The target is a protein from Anaerobacillus that contains an RNA polymerase sigma-70 region 4 domain.

Target sequence: MIKTSISSEDSILFLEMTGWLESPNYKQKLYRRLPYVKILKDFKSDERKKFISIYNDMKYLLLDKEIDILDRLYGVNNEKCSSLREIGEWLGVGPGRVRQIRNKAETKMCREIKRRIVKAEELE

Starting nanobody (VHH) sequence: QVQLVESGGGLVQAGGSLRLSCAASGRNFLIYLMGWFRQAPGKERDIVAAIGLRVGATYYADSVKGRFTISRDNAKNTVYLQMNSLKPEDTAVYYCNAAYLNIPSGSSEDSWGQGTQVTVSS

Modelled complex:
């Protein structure tokens, strides 16, 4: 069995910043109101650096189109963090469609991260 | 099996302050969100405030904004609710909740404390 090297704290940080963690009693709206976008826009923060490092490690799970969208959303390659509307204008689609693609791509990454946390705690 | 212990409730006059504490303990979990809920007699349990333990983002119910402050001490797995300018309508049993990742299963779960009574007299 291959063991993951991603720390549990960094893994939870990524899951928190994407809004992927379930909160049975806190409603989905509460979780999406957490200000992770502000942290992503702080290009010097340690939280952003950890987030981007994990994102880069997870990119292999994604389609090229998904990478193009997420790189722009997360501000990778010295770009600012683009909004869903700006990306939609670039792609010729509405921001709702961009949100759907983001959600699918983030689900792929977050599912794999969660699986690695479980594997890291198992004994062979 | 996250265990939660609340403290700090009591009787206080309107305009007064109280500080609630909630300490989490247990094994094989990663807590990511903690919050305070309250239940007044004859009413549903409602969220009061919540805080993310890694990023630290906060949420407050509209009825308590500006009066209550949630904070955390991650080294102690403890969250606090500072309640200022208390009103009689704040009277309730206050419950701590933690949302956590169960490490063996990978499931998101939550646990509740036993509750602490806050009574605000007019």
């Amino acid at each position: 069995m291959i063991k993951t090297s991603i720390s549990s704290e960094d893994s939870i940080l990524f899951l928190e910043m994407t809004g992927w963690l379930e909160s049975p009693n806190y409603k989905q709206k509460l979780y999406r109101r957490l200000p992770y976008v502000k942290i992503l826009k702080d290009f010097k923060s340690d939280e952003r650096k950890k987030f981007i490092s994990i994102y880069n490690d997870m990119k292999y799970l994604l389609l090229d189109k998904e990478i193009d969208i997420l790189d722009r959303l997360y501000g990778v390659n010295n770009e600012k963090c683009s909004s869903l509307r700006e990306i939609g204008e670039w792609l010729g689609v509405g921001p709702g469609r961009v949100r759907q693609i983001r959600n699918k791509a983030e689900t792929k990454m977050c599912r794999e991260i969660k699986r690695r946390i479980v594997k890291a705690e198992e004994l062979e | 099996q996250v265990q939660l212990v609340e403290s700090g409730g009591g009787l206080v006059q309107a305009g007064g302050s109280l500080r609630l504490s909630c300490a989490a303990s247990g094994r094989n979990f990663l807590i990511y969100l903690m919050g305070w809920f309250r239940q007044a007699p004859g009413k549903e349990r409602d969220i009061v405030a919540a805080i993310g333990l890694r990023v630290g983002a906060t949420y407050y119910a509209d009825s308590v904004k500006g009066r209550f402050t949630i904070s955390r001490d991650n080294a102690k797995n403890t969250v606090y609710l500072q309640m200022n300018s208390l009103k009689p309508e704040d009277t309730a049993v206050y419950y701590c909740n933690a949302a956590y990742l169960n490490i063996p299963s990978g499931s998101s779960e939550d646990s509740w404390g036993q509750g602490t009574q806050v009574t605000v007299s007019s």

The site comprised a helix bearing target E9, I12, L13 and E16, a loop from L21 through Y26 and L30, and further helices around P35 and from K114 to E121. The nanobody surrounded target Y26 with framework residues and all three of its binding loops (CDRs). Numbering is sequential along each chain and follows no antibody scheme. Nothing was tested at the bench; every structure and every effect on binding is a model's prediction.

Each variant was made from the working design, the best so far, which at first was the starting nanobody.

## Variant 1

Computed against the working design, R54->K + I103->T was flat for binding. In CDR2, K54 still lay against target E9, I12 and L13, but traded a backbone hydrogen bond to E16 for a salt bridge with E9. In CDR3, T103 reached target I117 as well as E121. Neither replacement was kept.

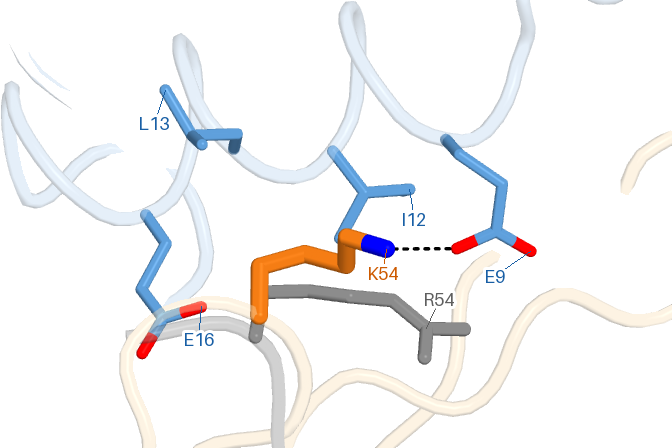
R54->K beside target E9, I12, L13 and E16, with the old side chain gray, the new one orange and target residues blue. Each close-up shows one of several predicted models, with close polar atoms joined by dashes; the description keeps to bonds found in a majority of the models.

## Variant 2

The predicted affinity of Y32->S + G106->D seemed the same as the working design's. The binder lost hydrogen bonds to the backbones of target E22 and K114, but made new contacts elsewhere with target S23, K29 and L30, which may have compensated. The working design stood.

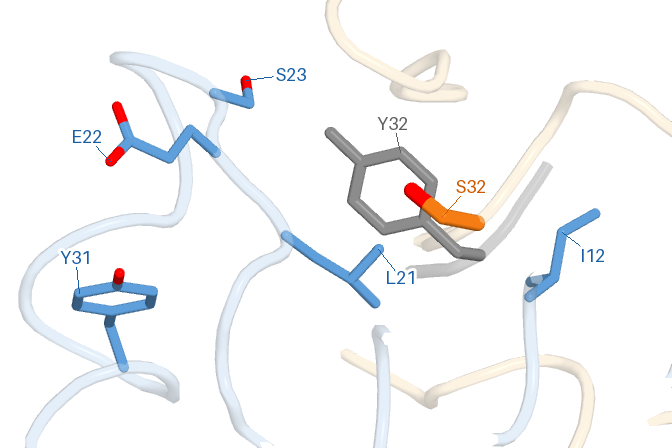
Y32->S near target L21, E22 and S23.

## Variant 3

Carrying F29->S + G52->K, the modelled complex appeared more stable than the working design's. Glycine at CDR2 position 52 had only grazed target E16, whereas the long lysine lay against target L30 and Y36 and hydrogen-bonded to the latter. Binder position 29 made no lasting contact either way, so the lysine was the likelier cause, though it was not tested alone. Both replacements were carried forward.

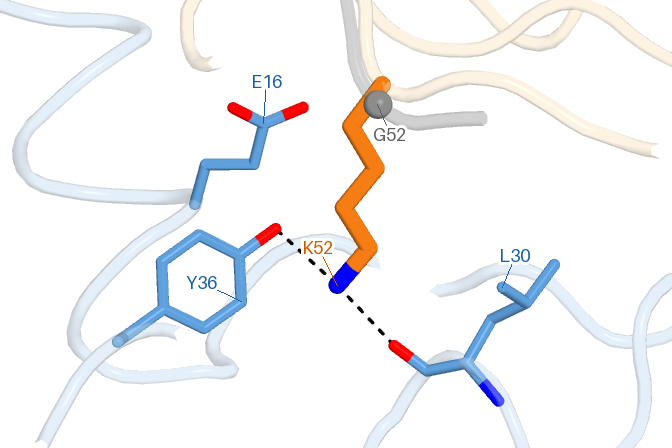
G52->K among target E16, L30 and Y36.

## Variant 4

Under L33->I + A99->T, predicted binding improved. In CDR1, I33 held target Y26 but let go of target L30, while T99 in CDR3 merely brushed target E22, S23 and Y26. Binder W112 also lost target N25. These contacts did not explain the gain. The variant became the working design.

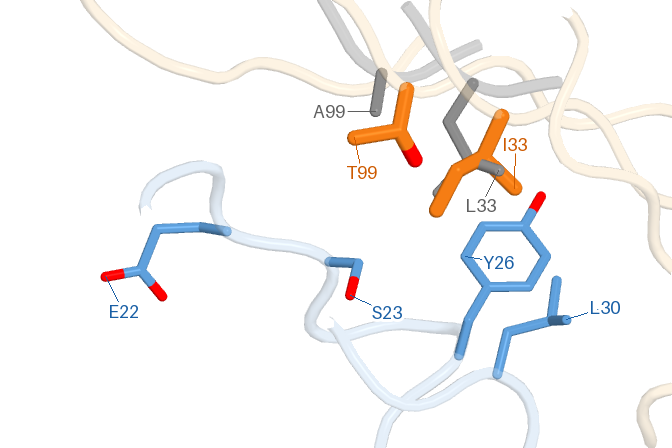
L33->I + A99->T near target E22, S23, Y26 and L30.

## Variant 5

Versus the working design, I33->L + I103->T + P104->I + D110->N was predicted to be about as good a binder. Binder L33 touched more of the target loop, T103 added a hydrogen bond to target E121, and I104 remained peripheral. Binder N110 preserved the hydrogen bond to target N25, suggesting that this bond needed no charge. None of the four was retained.

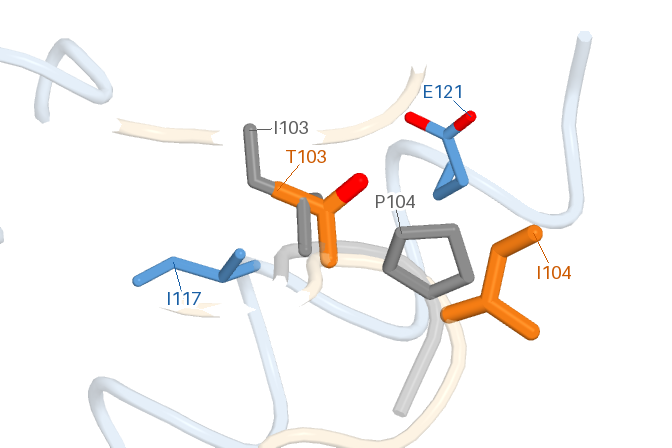
I103->T + P104->I beside target I117 and E121.

## Variant 6

For Y32->F + D110->E, the computed outcome was negative for binding. Phenylalanine lacks tyrosine's hydroxyl, and binder F32 stayed against target E16 and L21 without bonding to the E22 backbone. Binder E110 still bonded to target N25. The missing hydroxyl may have mattered, but variant 2 had tolerated losing the same bond, so the longer glutamate may also have contributed. The pair was dropped.

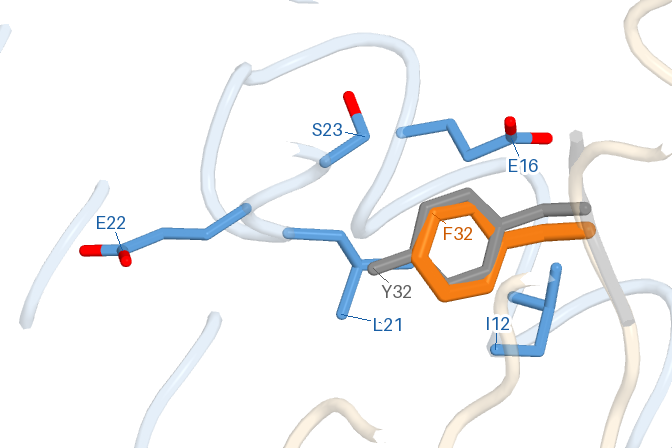
Y32->F near target E16, L21 and E22.

## Variant 7

With R54->N + L101->V, modelled affinity was seemingly unchanged. The shorter N54 kept target L13 but lost I12, which binder V101 still touched. A new salt bridge between binder K52 and target E16 perhaps offset that loss. The working design remained as it was.

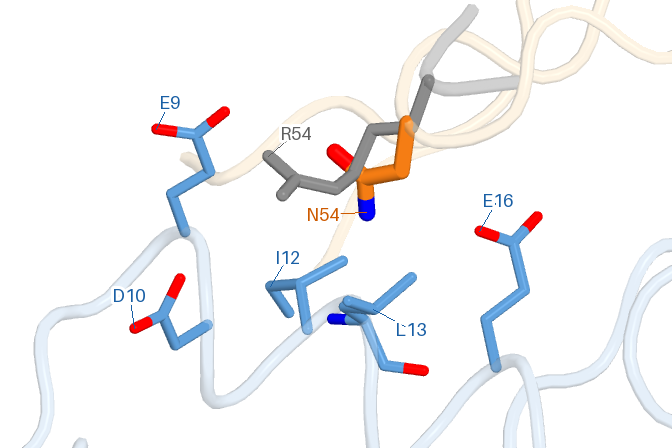
R54->N beside target I12, L13 and E16.

## Variant 8

Carrying G35->K + S108->A, the predicted complex appeared far less stable, and the variant was discarded. The binder could not be placed reliably, so no new contacts could be read. Binder G35 had hydrogen-bonded to target Y26 through its backbone, and a lysine there plausibly crowded out the ring. Binder S108 had only skimmed target L21 and E22.

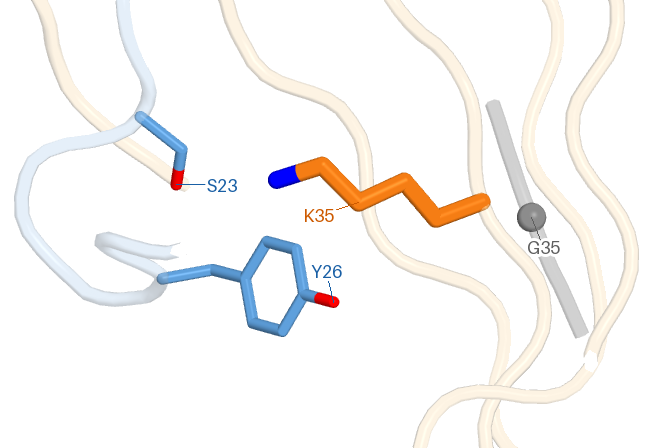
G35->K near target S23 and Y26.

## Variant 9

Under G35->L + I51->L + K52->Y + Y59->N, predicted binding was impaired. Binder L35 touched target Y26 without the backbone hydrogen bond, and binder I33 lost that ring, again suggesting crowding. Binder Y52 left target L30, P35 and Y36 for E16, Y26 and Y31. Binder N59 exchanged contact with target K29 and L30 for a hydrogen bond to Y26, while L51 stayed clear of the target. No single cause could be isolated, and nothing was kept.

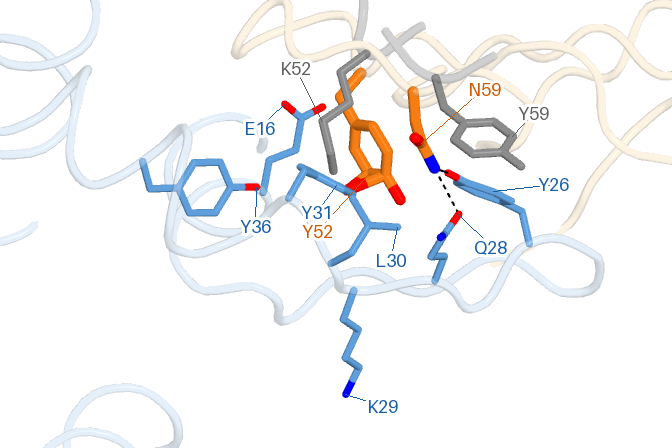
K52->Y + Y59->N among target E16, Y26, K29, L30, Y31 and Y36.

## Variant 10

Versus the working design, K52->N + R54->S + T99->I + G106->I was expected to be the weaker binder. The short, polar N52 and S54 both hydrogen-bonded to target E16, but between them gave up target I12, L30, P35 and Y36. The two isoleucines added contacts around target Y26 and K114, apparently too little to make up for the lost CDR2 packing. The variant was set aside.

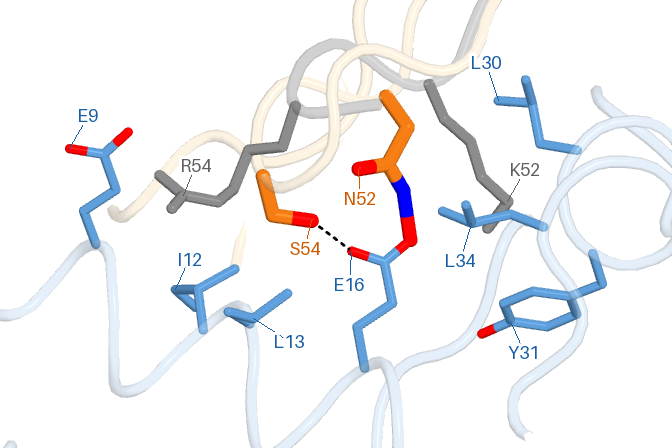
K52->N + R54->S near target I12, L13, E16, L30 and L34.

## Variant 11

Computed against the working design, N28->T + R54->F + T99->A + S108->T was strongly positive for binding. Where binder R54 had touched target I12 and L13, F54 also reached E9 and Y36; a flat, nonpolar ring probably suited this largely hydrophobic patch. Binder T28 released target E121, which binder R27 engaged through a salt bridge and a hydrogen bond to its backbone. Binder T108 settled on target L21 and binder S29 on target E9, while A99 stayed marginal. The credit could not be divided, and all four replacements entered the working design.

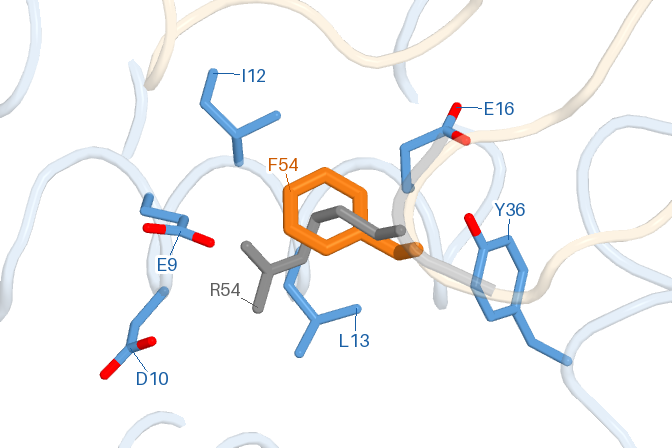
R54->F among target E9, I12, L13 and Y36.

## Variant 12

The predicted affinity of Y59->F + L101->D seemed far lower than the working design's. Binder F59 preserved the contacts with target K29 and L30. Binder L101 had nestled among target I12, K114 and I117, whereas D101 formed a salt bridge with K114 and lost I117. Stripping water from a carboxylate in such nonpolar surroundings may have cost more than the bridge returned. The pair was rejected.

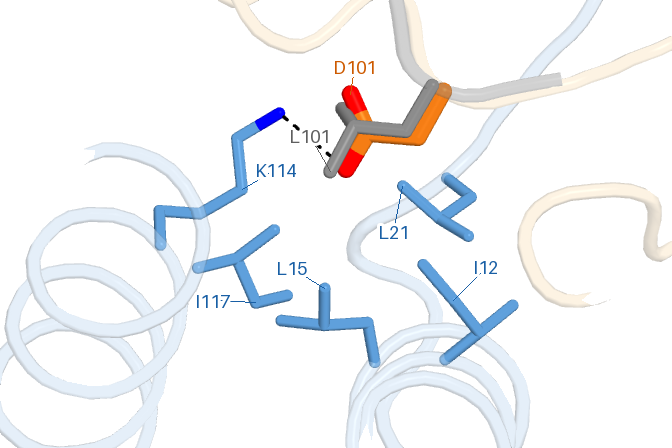
L101->D beside target I12, K114 and I117.

## Variant 13

With L30->G + I51->R + F54->R + G106->Y, the modelled complex appeared much less stable. Binder G30 lost nearly all of the leucine's contact with target I12 and E121, and R54 gave up target E9 and Y36 for a salt bridge with E16. Binder R51 hardly met the target, and Y106 added contact with target V118. The loss of nonpolar packing probably dominated, and the working design stood.

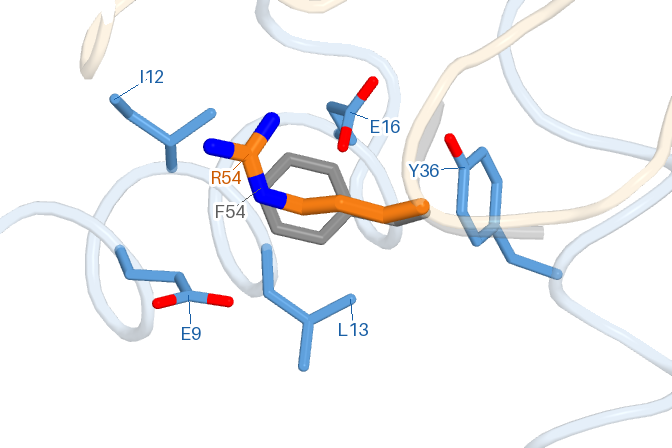
F54->R near target E9, I12, L13, E16 and Y36.

## Variant 14

Under I33->L + I51->V, predicted binding was severely impaired. Binder L33 kept target Y26 and L30, and position 51 lost only a glancing contact. Elsewhere, binder K52 lost target R32 and binder F54 lost target Y36. Since I33->L had been tolerated in variant 5, V51 may have shifted CDR2, although the contacts explained so large a drop poorly. Neither replacement was kept.

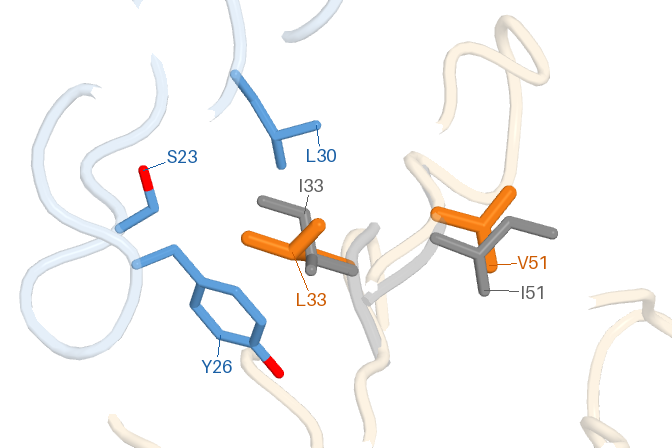
I33->L + I51->V near target S23, Y26 and L30.

## Variant 15

Versus the working design, A50->I + I103->V was predicted to be much the weaker binder. Binder I50 kept target Y26 but moved from L30 to K29, and binder V103 slid from target V118 toward E122. Binder I47 lost target Y26 and binder K52 lost target R32, hinting that extra bulk at position 50 disturbed its neighbours. The variant was dropped.

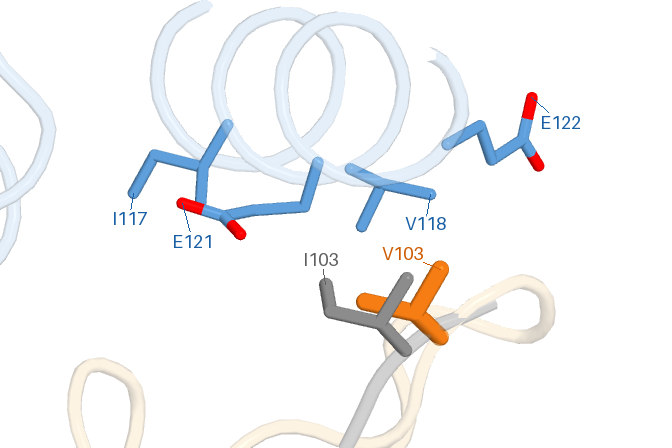
I103->V beside target V118, E121 and E122.

## Variant 16

For K52->L + F54->P, the computed outcome was strongly negative for binding. Leucine retained target L30 and Y36 but could supply neither lysine's salt bridge with target E16 nor its hydrogen bond to the Y31 backbone. Proline lost target E9, I12 and Y36, and may also have constrained the loop. The working design was retained.

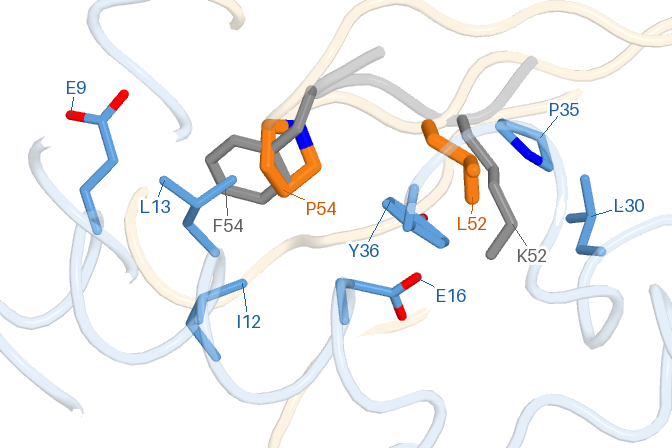
K52->L + F54->P among target I12, L13, E16, L30 and Y36.

## The final design

The best design was variant 11, predicted to bind far better than the start. It differed from the start by N28->T + F29->S + L33->I + G52->K + R54->F + S108->T.

Final sequence: QVQLVESGGGLVQAGGSLRLSCAASGRTSLIYIMGWFRQAPGKERDIVAAIKLFVGATYYADSVKGRFTISRDNAKNTVYLQMNSLKPEDTAVYYCNAAYLNIPSGSTEDSWGQGTQVTVSS

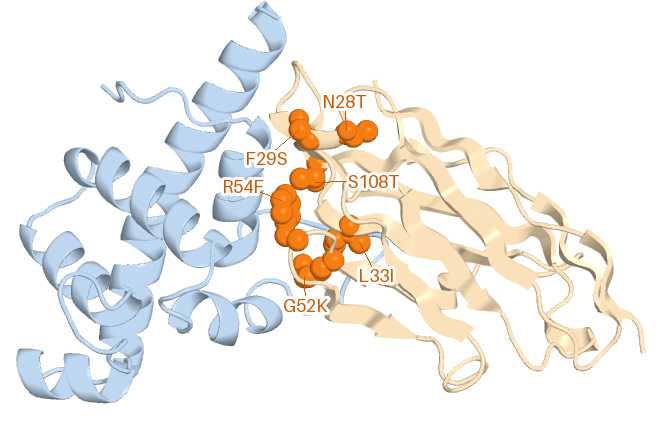
The final complex, with the target pale blue, the binder pale orange and side chains that differ from the start as orange spheres.

## What this target wants

Because replacements always came in groups, preferences at single positions remained inferences. In CDR2, the predictions favored a long, positive side chain at 52, reaching target E16 while lying along L30, P35 and Y36. They also favored an aromatic ring at 54 over target I12, L13 and Y36, with binder I51 left in place.

Around target Y26, they favored small residues at binder 35 and 50, within a pocket completed by binder I33, F37, I47 and N97. Nonpolar binder L30 and L101 covered target I12, while binder Y32 and D110 supplied hydrogen bonds to the target loop.

The predictions disfavored variants with bulk in the Y26 pocket, a negative charge at binder 101, or reduced packing at binder 30, 52 and 54. A new salt bridge or hydrogen bond was no dependable substitute for lost nonpolar contact.